A patch of protein surface that mixes positive charge with grease asks two things of a binder at once. Acidic groups must meet the charge, and oily side chains must cover the grease without leaving gaps. The target here, a GFA family protein from Hyphomicrobiales, has such a patch, and the binder set against it is a nanobody, a single antibody domain that makes contact through three loops, CDR1, CDR2 and CDR3. Everything below about structure and binding was computed; none of it was measured.

Target sequence: MSAPHKVSCHCGHIQLEVTAELSEVFECNCSICSRTGFLHWYVPPEAVRLVTERRKLSTYVWRSVTGGQHFCPICGVAVIRTSTQYSPPVSVNARCIEGIDLAALTIHHFDGKNLIP

Starting nanobody sequence: EVQLVESGGGLVQPGGSLRLSCAASGRTSSIDLDAWFRQAPGQEREFVAGIDLFFGITLYADSVRGRFTNSRDNSKNTLYLQMNSLRAEDTAVYYCAANVESEGLFYTDSRDYDYWGQGTLVTVSS

Predicted complex (target, then binder):
């Protein structure tokens, strides 16, 4: 079994672990993703263990998406995104993976600007 | 402490529908995960559907995906399972379960849940 990936915001206030394979991520060009740089690592929800209790996160919900962006209220870094429209319904921000080498990942580009109402 | 009470079970023909309810009381503001499990005679408890209350995500066992809908009325602290297109293999005692202060976003193992209801029997028979 692979060791869990450690994931954290910039200030360390939010910490979680993900036990899943990491090879592919998705970059979306929609209005929120283009501003945040959130790099989607879609994971099974059962692969996520919250080191920091969930209530330490803040949530932003916008009316064009039925999900939420969960972020550190101290440093502002978005760590996890959820949506009932996704399968799996969870993505983790790959930029928040400790020690990540983004150049080693396959990055798929999703044209969310033209597909998300 | 959290108490869970299921209701809505019964006898139904194949292809029919039932709606199960699970009313929660007690320390309900600390519930992070709600789930439905079922147990047929001679079988272990099997995950059916779950919801994470903070992240708002819902997952289903493959055997019920597309036929069952899990939902929650937070103002009434009541979990619902709408079961459509019922089959004989859905016959089981259905249990609701809850976890408080959970470290996981989602659990499919019954051993990870802290609180359980008494169960409600669903029989699908022609």
């Amino acid at each position: 079994m692979s060791a869990p990936h450690k994931v954290s915001c910039h200030c360390g206030h939010i910490q979680l672990e993900v036990t899943a394979e990491l090879s592919e991520v998705f970059e979306c060009n929609c209005s929120i993703c283009s501003r945040t740089g959130f790099l989607h690592w879609y994971v099974p929800p059962e692969a996520v263990r919250l080191v920091t209790e969930r209530r330490k996160l803040s949530t932003y919900v916008w009316r064009s998406v039925t999900g939420g962006q969960h972020f550190c209220p101290i440093c502002g870094v978005a760590v996890i995104r959820t949506s009932t429209q996704y399968s799996p319904p969870v993505s983790v921000n790959a930029r928040c993976i400790e020690g990540i080498d983004l150049a080693a990942l396959t990055i798929h580009h999703f044209d969310g600007k033209n597909l998300i109402p | 402490e959290v108490q869970l009470v299921e209701s809505g079970g019964g006898l139904v023909q194949p292809g029919g529908s039932l709606r199960l309810s699970c009313a929660a009381s007690g320390r309900t503001s600390s519930i992070d995960l709600d789930a439905w499990f079922r147990q047929a005679p001679g079988q272990e408890r099997e995950f059916v559907a779950g919801i994470d209350l903070f992240f708002g995500i819902t997952l289903y066992a493959d055997s019920v995906r597309g036929r069952f809908t899990n939902s929650r009325d937070n103002s009434k602290n009541t979990l619902y399972l709408q079961m459509n297109s019922l089959r004989a293999e859905d016959t089981a005692v259905y249990y609701c379960a809850a976890n408080v202060e959970s470290e996981g976003l989602f659990y499919t193992d019954s051993r990870d849940y802290d609180y359980w209801g008494q169960g409600t029997l669903v029989t699908v028979s022609s």

Residues are numbered sequentially along each chain, and every change is in the nanobody. The target's charge comes from R49, R54 and R55, and its grease from P45, V48, L50, L57, I80, P89 and V90. In the starting model, the binder's D32 (CDR1), D52 (CDR2) and E103 (CDR3) paired with the arginines, while F55 and I57 (CDR2) and L105 (CDR3) covered the greasy part. Each step was compared with the reference, the best design so far.

## Step 1: D34M and G56R

Together, D34M and G56R were a predicted gain for binding, and both entered the reference. Position 34, in CDR1, had no steady contact with the target before or after. In CDR2, G56 had only grazed the target's T84. R56 lay against V61 and G67, and its side chain hydrogen-bonded to G67's backbone. The new reach of a long, polar side chain probably helped, though the two changes were not separated.

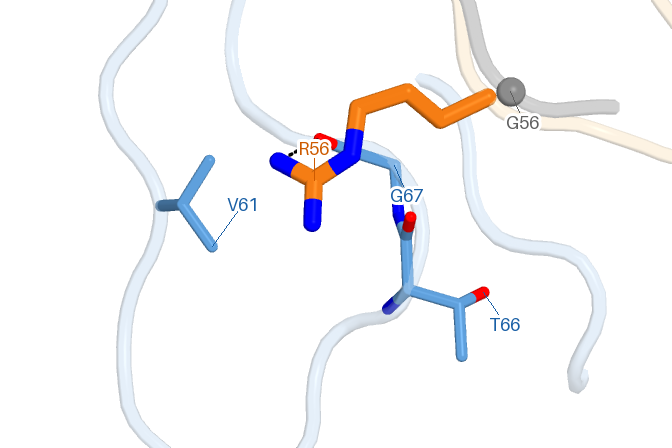
G56R beside the target's V61, T66 and G67, with the old side chain in gray, the new one in orange and the target in blue. The close-ups each come from a single predicted structure, whose polar contacts are dashed; the text follows the consensus of the predictions, so the two can differ.

## Step 2: F55I and I57L

In the F55I, I57L variant, predicted recognition of the target was poorer than in the reference, which stayed as it was. Both positions are in CDR2. F55 had covered the target's L50, R54, L57, H70, I80 and T82; I55 kept only H70 and T82. L57 still sat on P89 and exchanged T82 and S83 for P45 and V90. The smaller, non-aromatic side chain at 55 probably left grease uncovered, but the pair was tested as one.

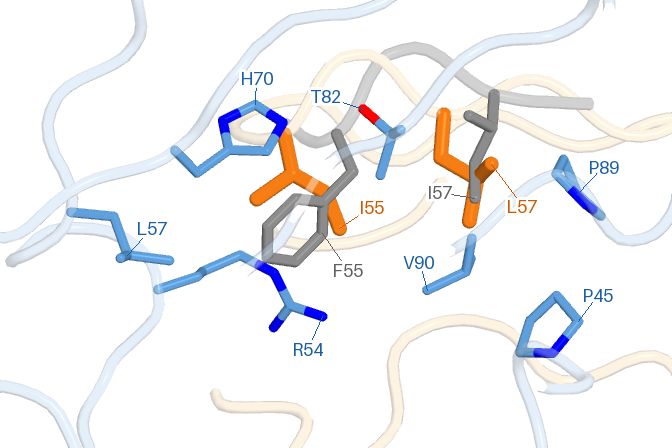
F55I and I57L among the target's P45, R54, L57, H70, T82, P89 and V90.

## Step 3: F55N and I57T

For the F55N, I57T variant, the predicted affinity declined by a large margin, and the reference was kept. The same two CDR2 positions, which had covered much of the greasy surface, now carried small polar groups. The model could not settle on a reliable bound arrangement, so there are no new contacts to read. A likely reason is that polar side chains are a poor match for oily surface.

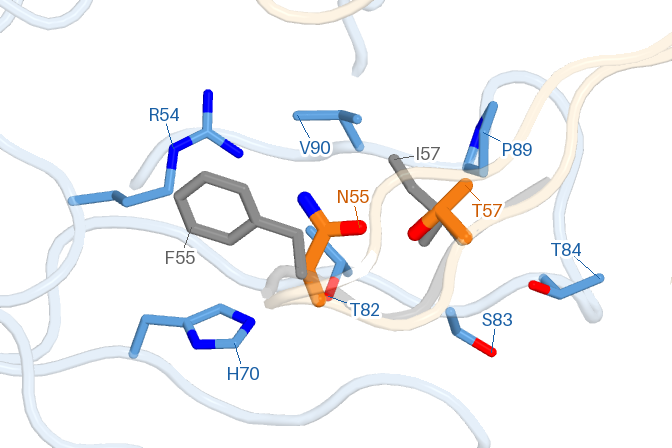
F55N and I57T, laid onto the earlier design's pose, near the target's R54, H70, T82, S83, T84, P89 and V90.

## Step 4: L105F

The L105F variant should bind the target less tightly than the reference, by this prediction, so L105 stayed. This CDR3 residue touched the target's P45, V48, L50 and V90, and F105 touched the same four. The differences lay elsewhere: the binder's S29 lost its backbone hydrogen bond to R55, and E103 came close to the target's E53, a like charge. The bulkier ring may have disturbed its surroundings.

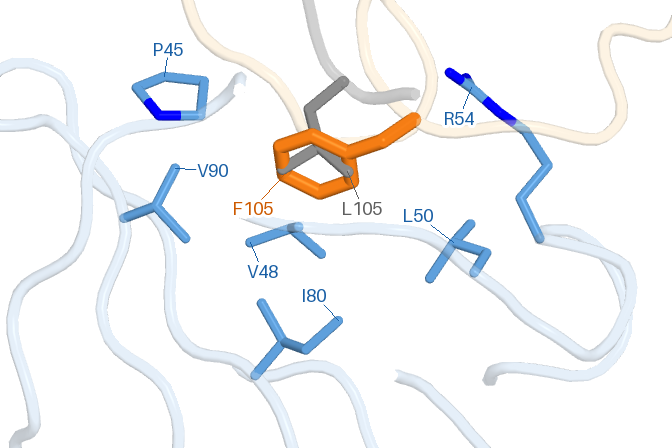
L105F against the target's P45, V48, L50, R54, I80 and V90.

## Step 5: S29D and I57L

Computed for S29D with I57L: essentially unaltered binding to the target, and the reference did not change. In CDR1, D29 kept the backbone hydrogen bond to the target's R55 that S29 had made, with no new salt bridge. In CDR2, L57 held on to T82 and P89 and exchanged S83 for V90. Leucine and isoleucine are alike in size and greasiness, which may be why the swap cost little here.

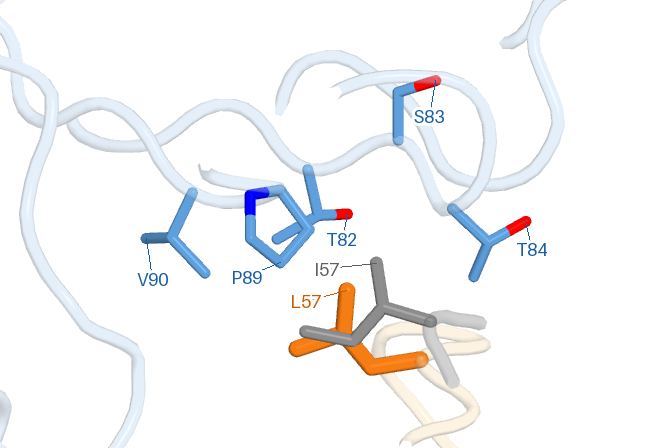
I57L near the target's T82, S83, T84, P89 and V90.

## Step 6: D32L, G104L and L105F

Computationally, the binder carrying D32L, G104L and L105F bound unfavorably compared with the reference, which stood. In CDR1, D32 had formed salt bridges with the target's R54 and R55; L32 could only rest against them. In CDR3, L104 kept G104's backbone hydrogen bond to R54, and F105 lost contact with L50. Giving up a negative charge beside two arginines probably hurt, but L105F had already been predicted to weaken binding alone, so the blame can't be divided.

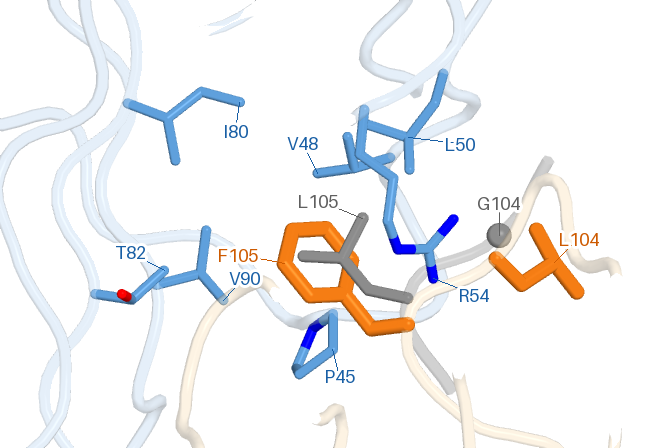
G104L and L105F around the target's P45, V48, L50, R54, I80, T82 and V90.

## Step 7: D52G and E103N

D52G with E103N was a predicted loss for binding, and neither change was kept. D52, in CDR2, had a salt bridge with the target's R54, and G52 touched nothing steadily. E103, in CDR3, had a salt bridge with R49; N103 lost it but kept the backbone pairing with L50. Two acids facing arginines were gone, the likeliest reason for the drop, though their shares are unknown.

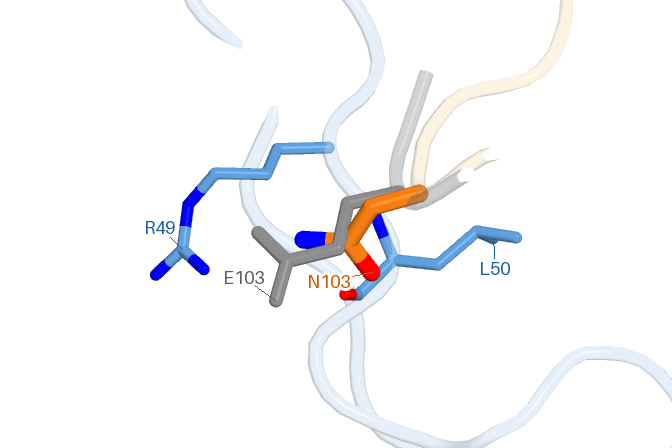
E103N beside the target's R49 and L50.

## Step 8: I57V, S102T and D112Y

In the variant with I57V, S102T and D112Y, predicted recognition of the target was poorer than in the reference, which was retained. V57 touched the same target residues as I57: T82, S83 and P89. In CDR3, S102 had made a backbone hydrogen bond to R54, whereas T102 only brushed L50 and R54. Position 112 had no steady contact either way. The lost hydrogen bond is the clearest difference, but it may not be the whole cause.

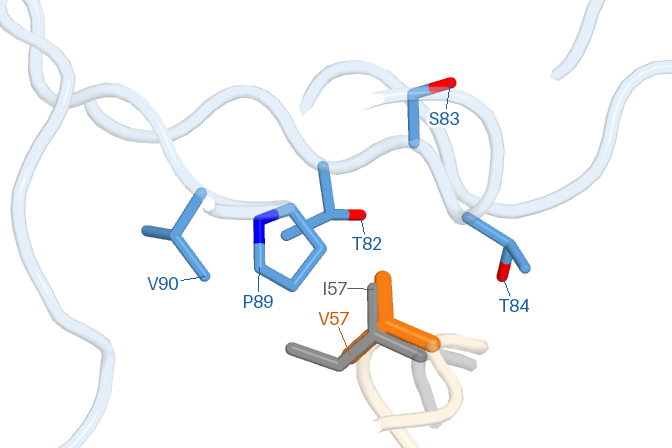
I57V near the target's T82, S83, T84, P89 and V90.

## Step 9: I57M, T58V and L105V

For the I57M, T58V, L105V variant, the predicted affinity fell sharply, and the reference remained. M57 kept T82 and P89 but lost S83. Next to it in CDR2, V58 gained a backbone pairing with S83. In CDR3, the shorter V105 no longer reached V90. The binder's E101 gained a salt bridge with the target's R55 while D32 lost its own. These mixed exchanges do not explain so large a drop.

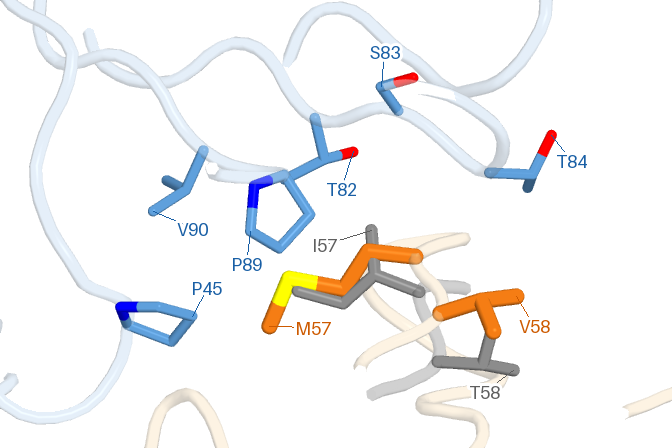
I57M and T58V near the target's P45, T82, S83, T84, P89 and V90.

## Step 10: F106L

The F106L variant should bind the target more tightly than the reference, according to the prediction, and L106 was carried forward. F106, in CDR3, had rested on the target's P45, while L106 merely skimmed P45 and E46. Nearby, I57 exchanged S83 for V90. With less contact at the changed position itself, the model gives no clear reason for the gain.

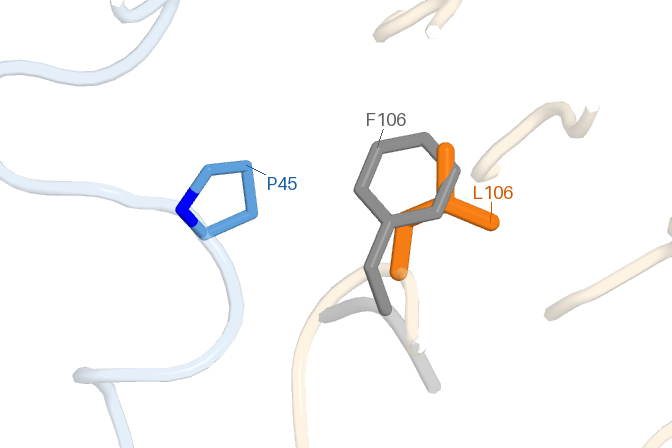
F106L at the target's P45.

## Step 11: G104Y

Computed for G104Y: about the same binding to the target, so G104 stayed in the reference. This CDR3 glycine had offered only a backbone hydrogen bond to R54. Y104 kept that bond and laid its ring against V48 and R49. The added contact brought no predicted benefit by itself, and the contacts don't say why.

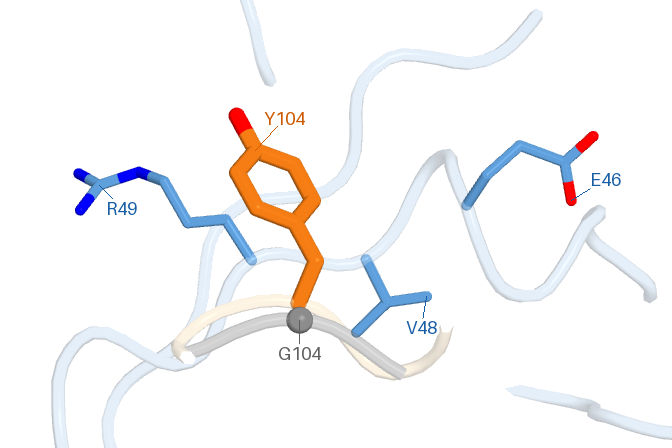
G104Y beside the target's E46, V48 and R49.

## Step 12: D52T, L59V and S102T

Computationally, the binder carrying D52T, L59V and S102T bound far less favorably than the reference, and all three changes were dropped. D52 had paired with the target's R54, L59 (CDR2) had rested on P89, and S102 had hydrogen-bonded to R54 through its backbone. No dependable bound arrangement emerged for the variant. Losing the acid that faced R54 may have contributed, but the three changes were not separated.

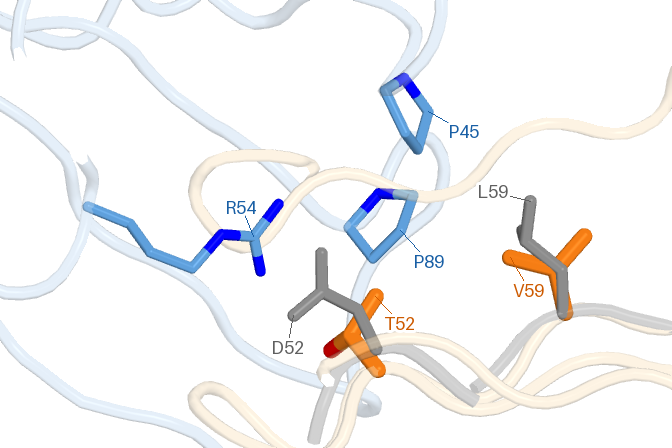
D52T and L59V, laid onto the earlier design's pose, near the target's P45, R54 and P89.

## Step 13: R56Y, L59M and S102I

R56Y, L59M and S102I together were a predicted loss for binding, and the reference held. Y56 still lay on G67 but lost V61 and the side-chain hydrogen bond to G67's backbone. M59 left P89 and just grazed P45. I102 leaned on R54 without the backbone hydrogen bond S102 had made. Contact thinned at all three sites, so no single change can be blamed.

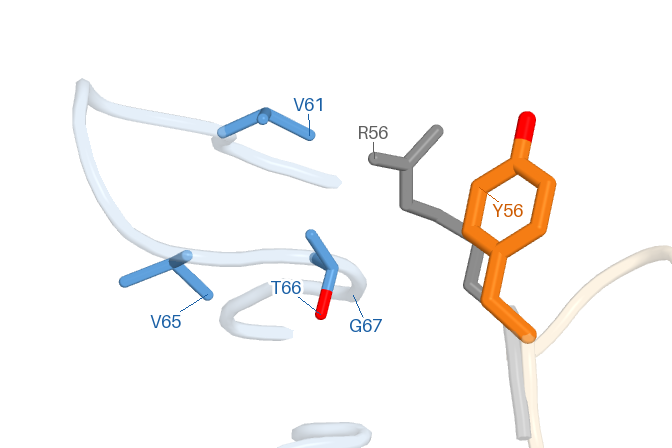
R56Y near the target's V61, V65, T66 and G67.

## Step 14: R56D

In the R56D variant, predicted recognition of the target was about equal to that of the reference, where R56 remained. D56 gave up V61 but kept contact with G67 and the side-chain hydrogen bond to its backbone. The charge had reversed with little effect, which suggests that a polar group able to make this bond matters more here than its sign.

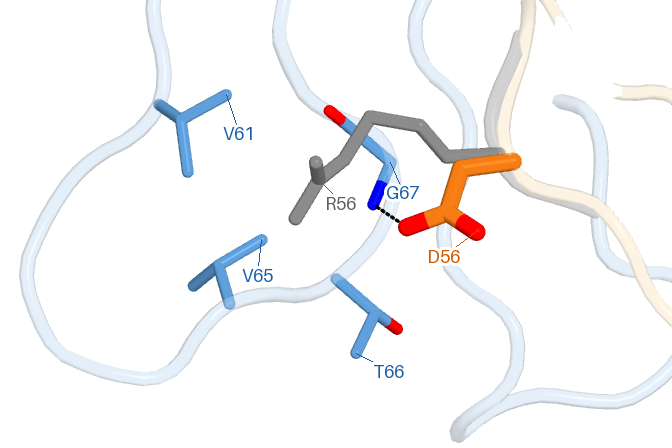
R56D near the target's V61, V65, T66 and G67.

## Step 15: L59Y and L105F

For the L59Y, L105F variant, the predicted affinity declined steeply, and the reference was unchanged. In CDR2, Y59 moved from the target's P89 to P45. In CDR3, F105 kept P45, V48 and V90 but lost L50. Two larger rings may have been hard to fit, and L105F had already looked unfavorable alone in step 4; the share owed to L59Y is unknown.

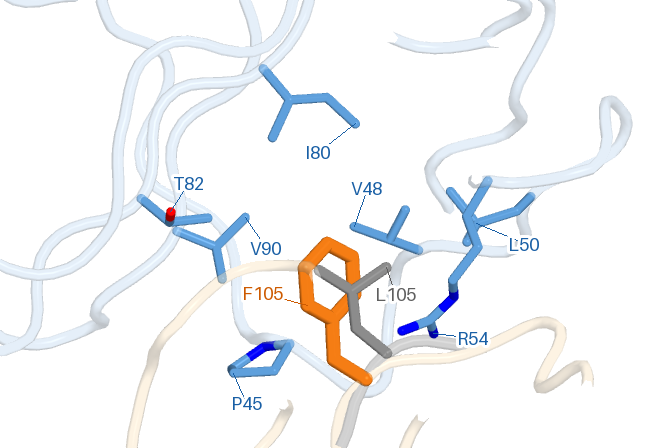
L105F among the target's P45, V48, L50, R54, I80, T82 and V90.

## Step 16: T58I, G104Y and L106F

The variant with T58I, G104Y and L106F should bind the target more tightly than the reference, by prediction, and all three changes were adopted. I58 grazed T84, as T58 had, and also P89. Y104 again lay on V48 and R49 and kept its backbone bond to R54. F106 was firmly back on P45. More ring and greasy surface met the target, a plausible reason, but the gain belongs to the set.

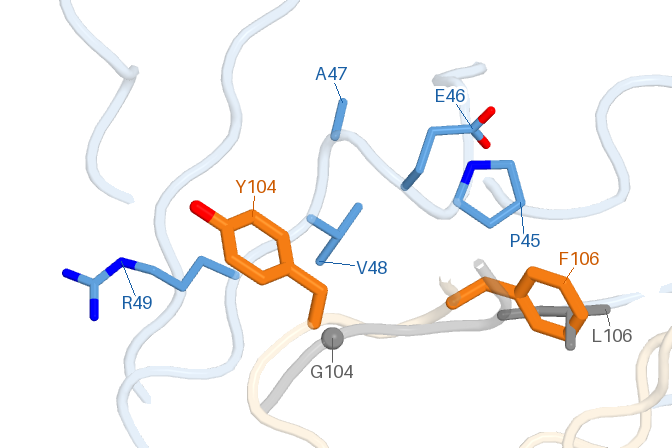
G104Y and L106F over the target's P45, E46, A47, V48 and R49.

## Step 17: D52M and I57L

Computed for D52M with I57L: nearly unaltered binding to the target, so the reference stayed put. M52 lost the salt bridge with R54 and rested on P45 instead. L57 kept P89 and exchanged P45 and T82 for S83 and T84. New greasy contact may have made up for the lost charge pair.

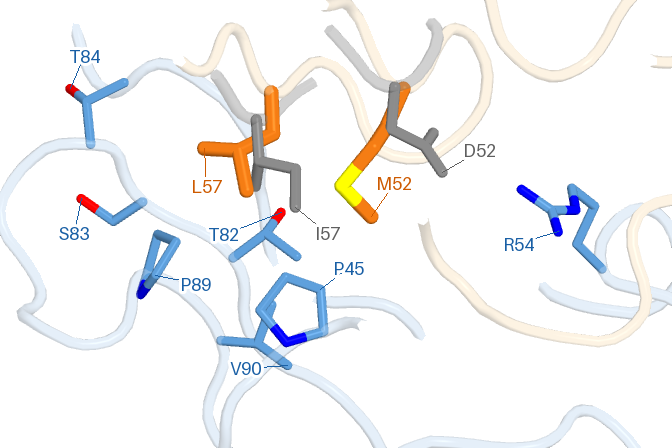
D52M and I57L near the target's P45, R54, T82, S83, T84, P89 and V90.

## The final design

The best design overall was the one from step 16. It differs from the start by D34M, G56R, T58I and G104Y, and is predicted to bind far better.

Final nanobody sequence: EVQLVESGGGLVQPGGSLRLSCAASGRTSSIDLMAWFRQAPGQEREFVAGIDLFFRIILYADSVRGRFTNSRDNSKNTLYLQMNSLRAEDTAVYYCAANVESEYLFYTDSRDYDYWGQGTLVTVSS

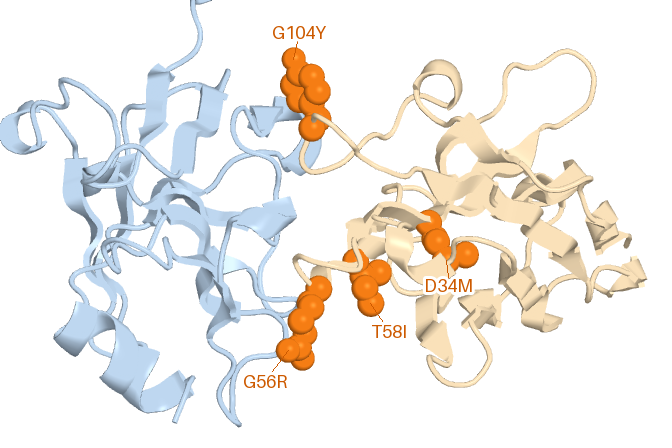
The whole final complex, with the target in pale blue, the nanobody in pale orange and the changed side chains as orange spheres.

## What this target wants from a binder

The predictions favor acids facing the arginines: D32 toward R54 and R55, D52 toward R54, and E103 toward R49. Every variant that lost D32 or E103 did worse, though always with other changes alongside. D52 looks less strict, since methionine was tolerated there in company with I57L.

The greasy surface favors a close fit. L105 has the firmest support: phenylalanine was unfavorable there alone, and valine appeared in a much weaker combination. F55 covers the most surface, and both replacements came in losing pairs. At 57, leucine twice passed with little change, while threonine, valine and methionine appeared only in losing sets. L59 is best left alone on present evidence, as valine, methionine and tyrosine all came in losing combinations.

At 56, arginine and aspartate did equally well, so a side chain that can hydrogen-bond to G67's backbone seems a sensible choice. Y104 was neutral alone but part of a winning set. Position 106 is unsettled, since leucine and phenylalanine each arrived with a gain. S102 is worth keeping for its backbone bond to R54, with the caution that its replacements were never tested alone.

What to avoid, then, is small polar groups over the grease, extra bulk at 105, and removing several acids at once.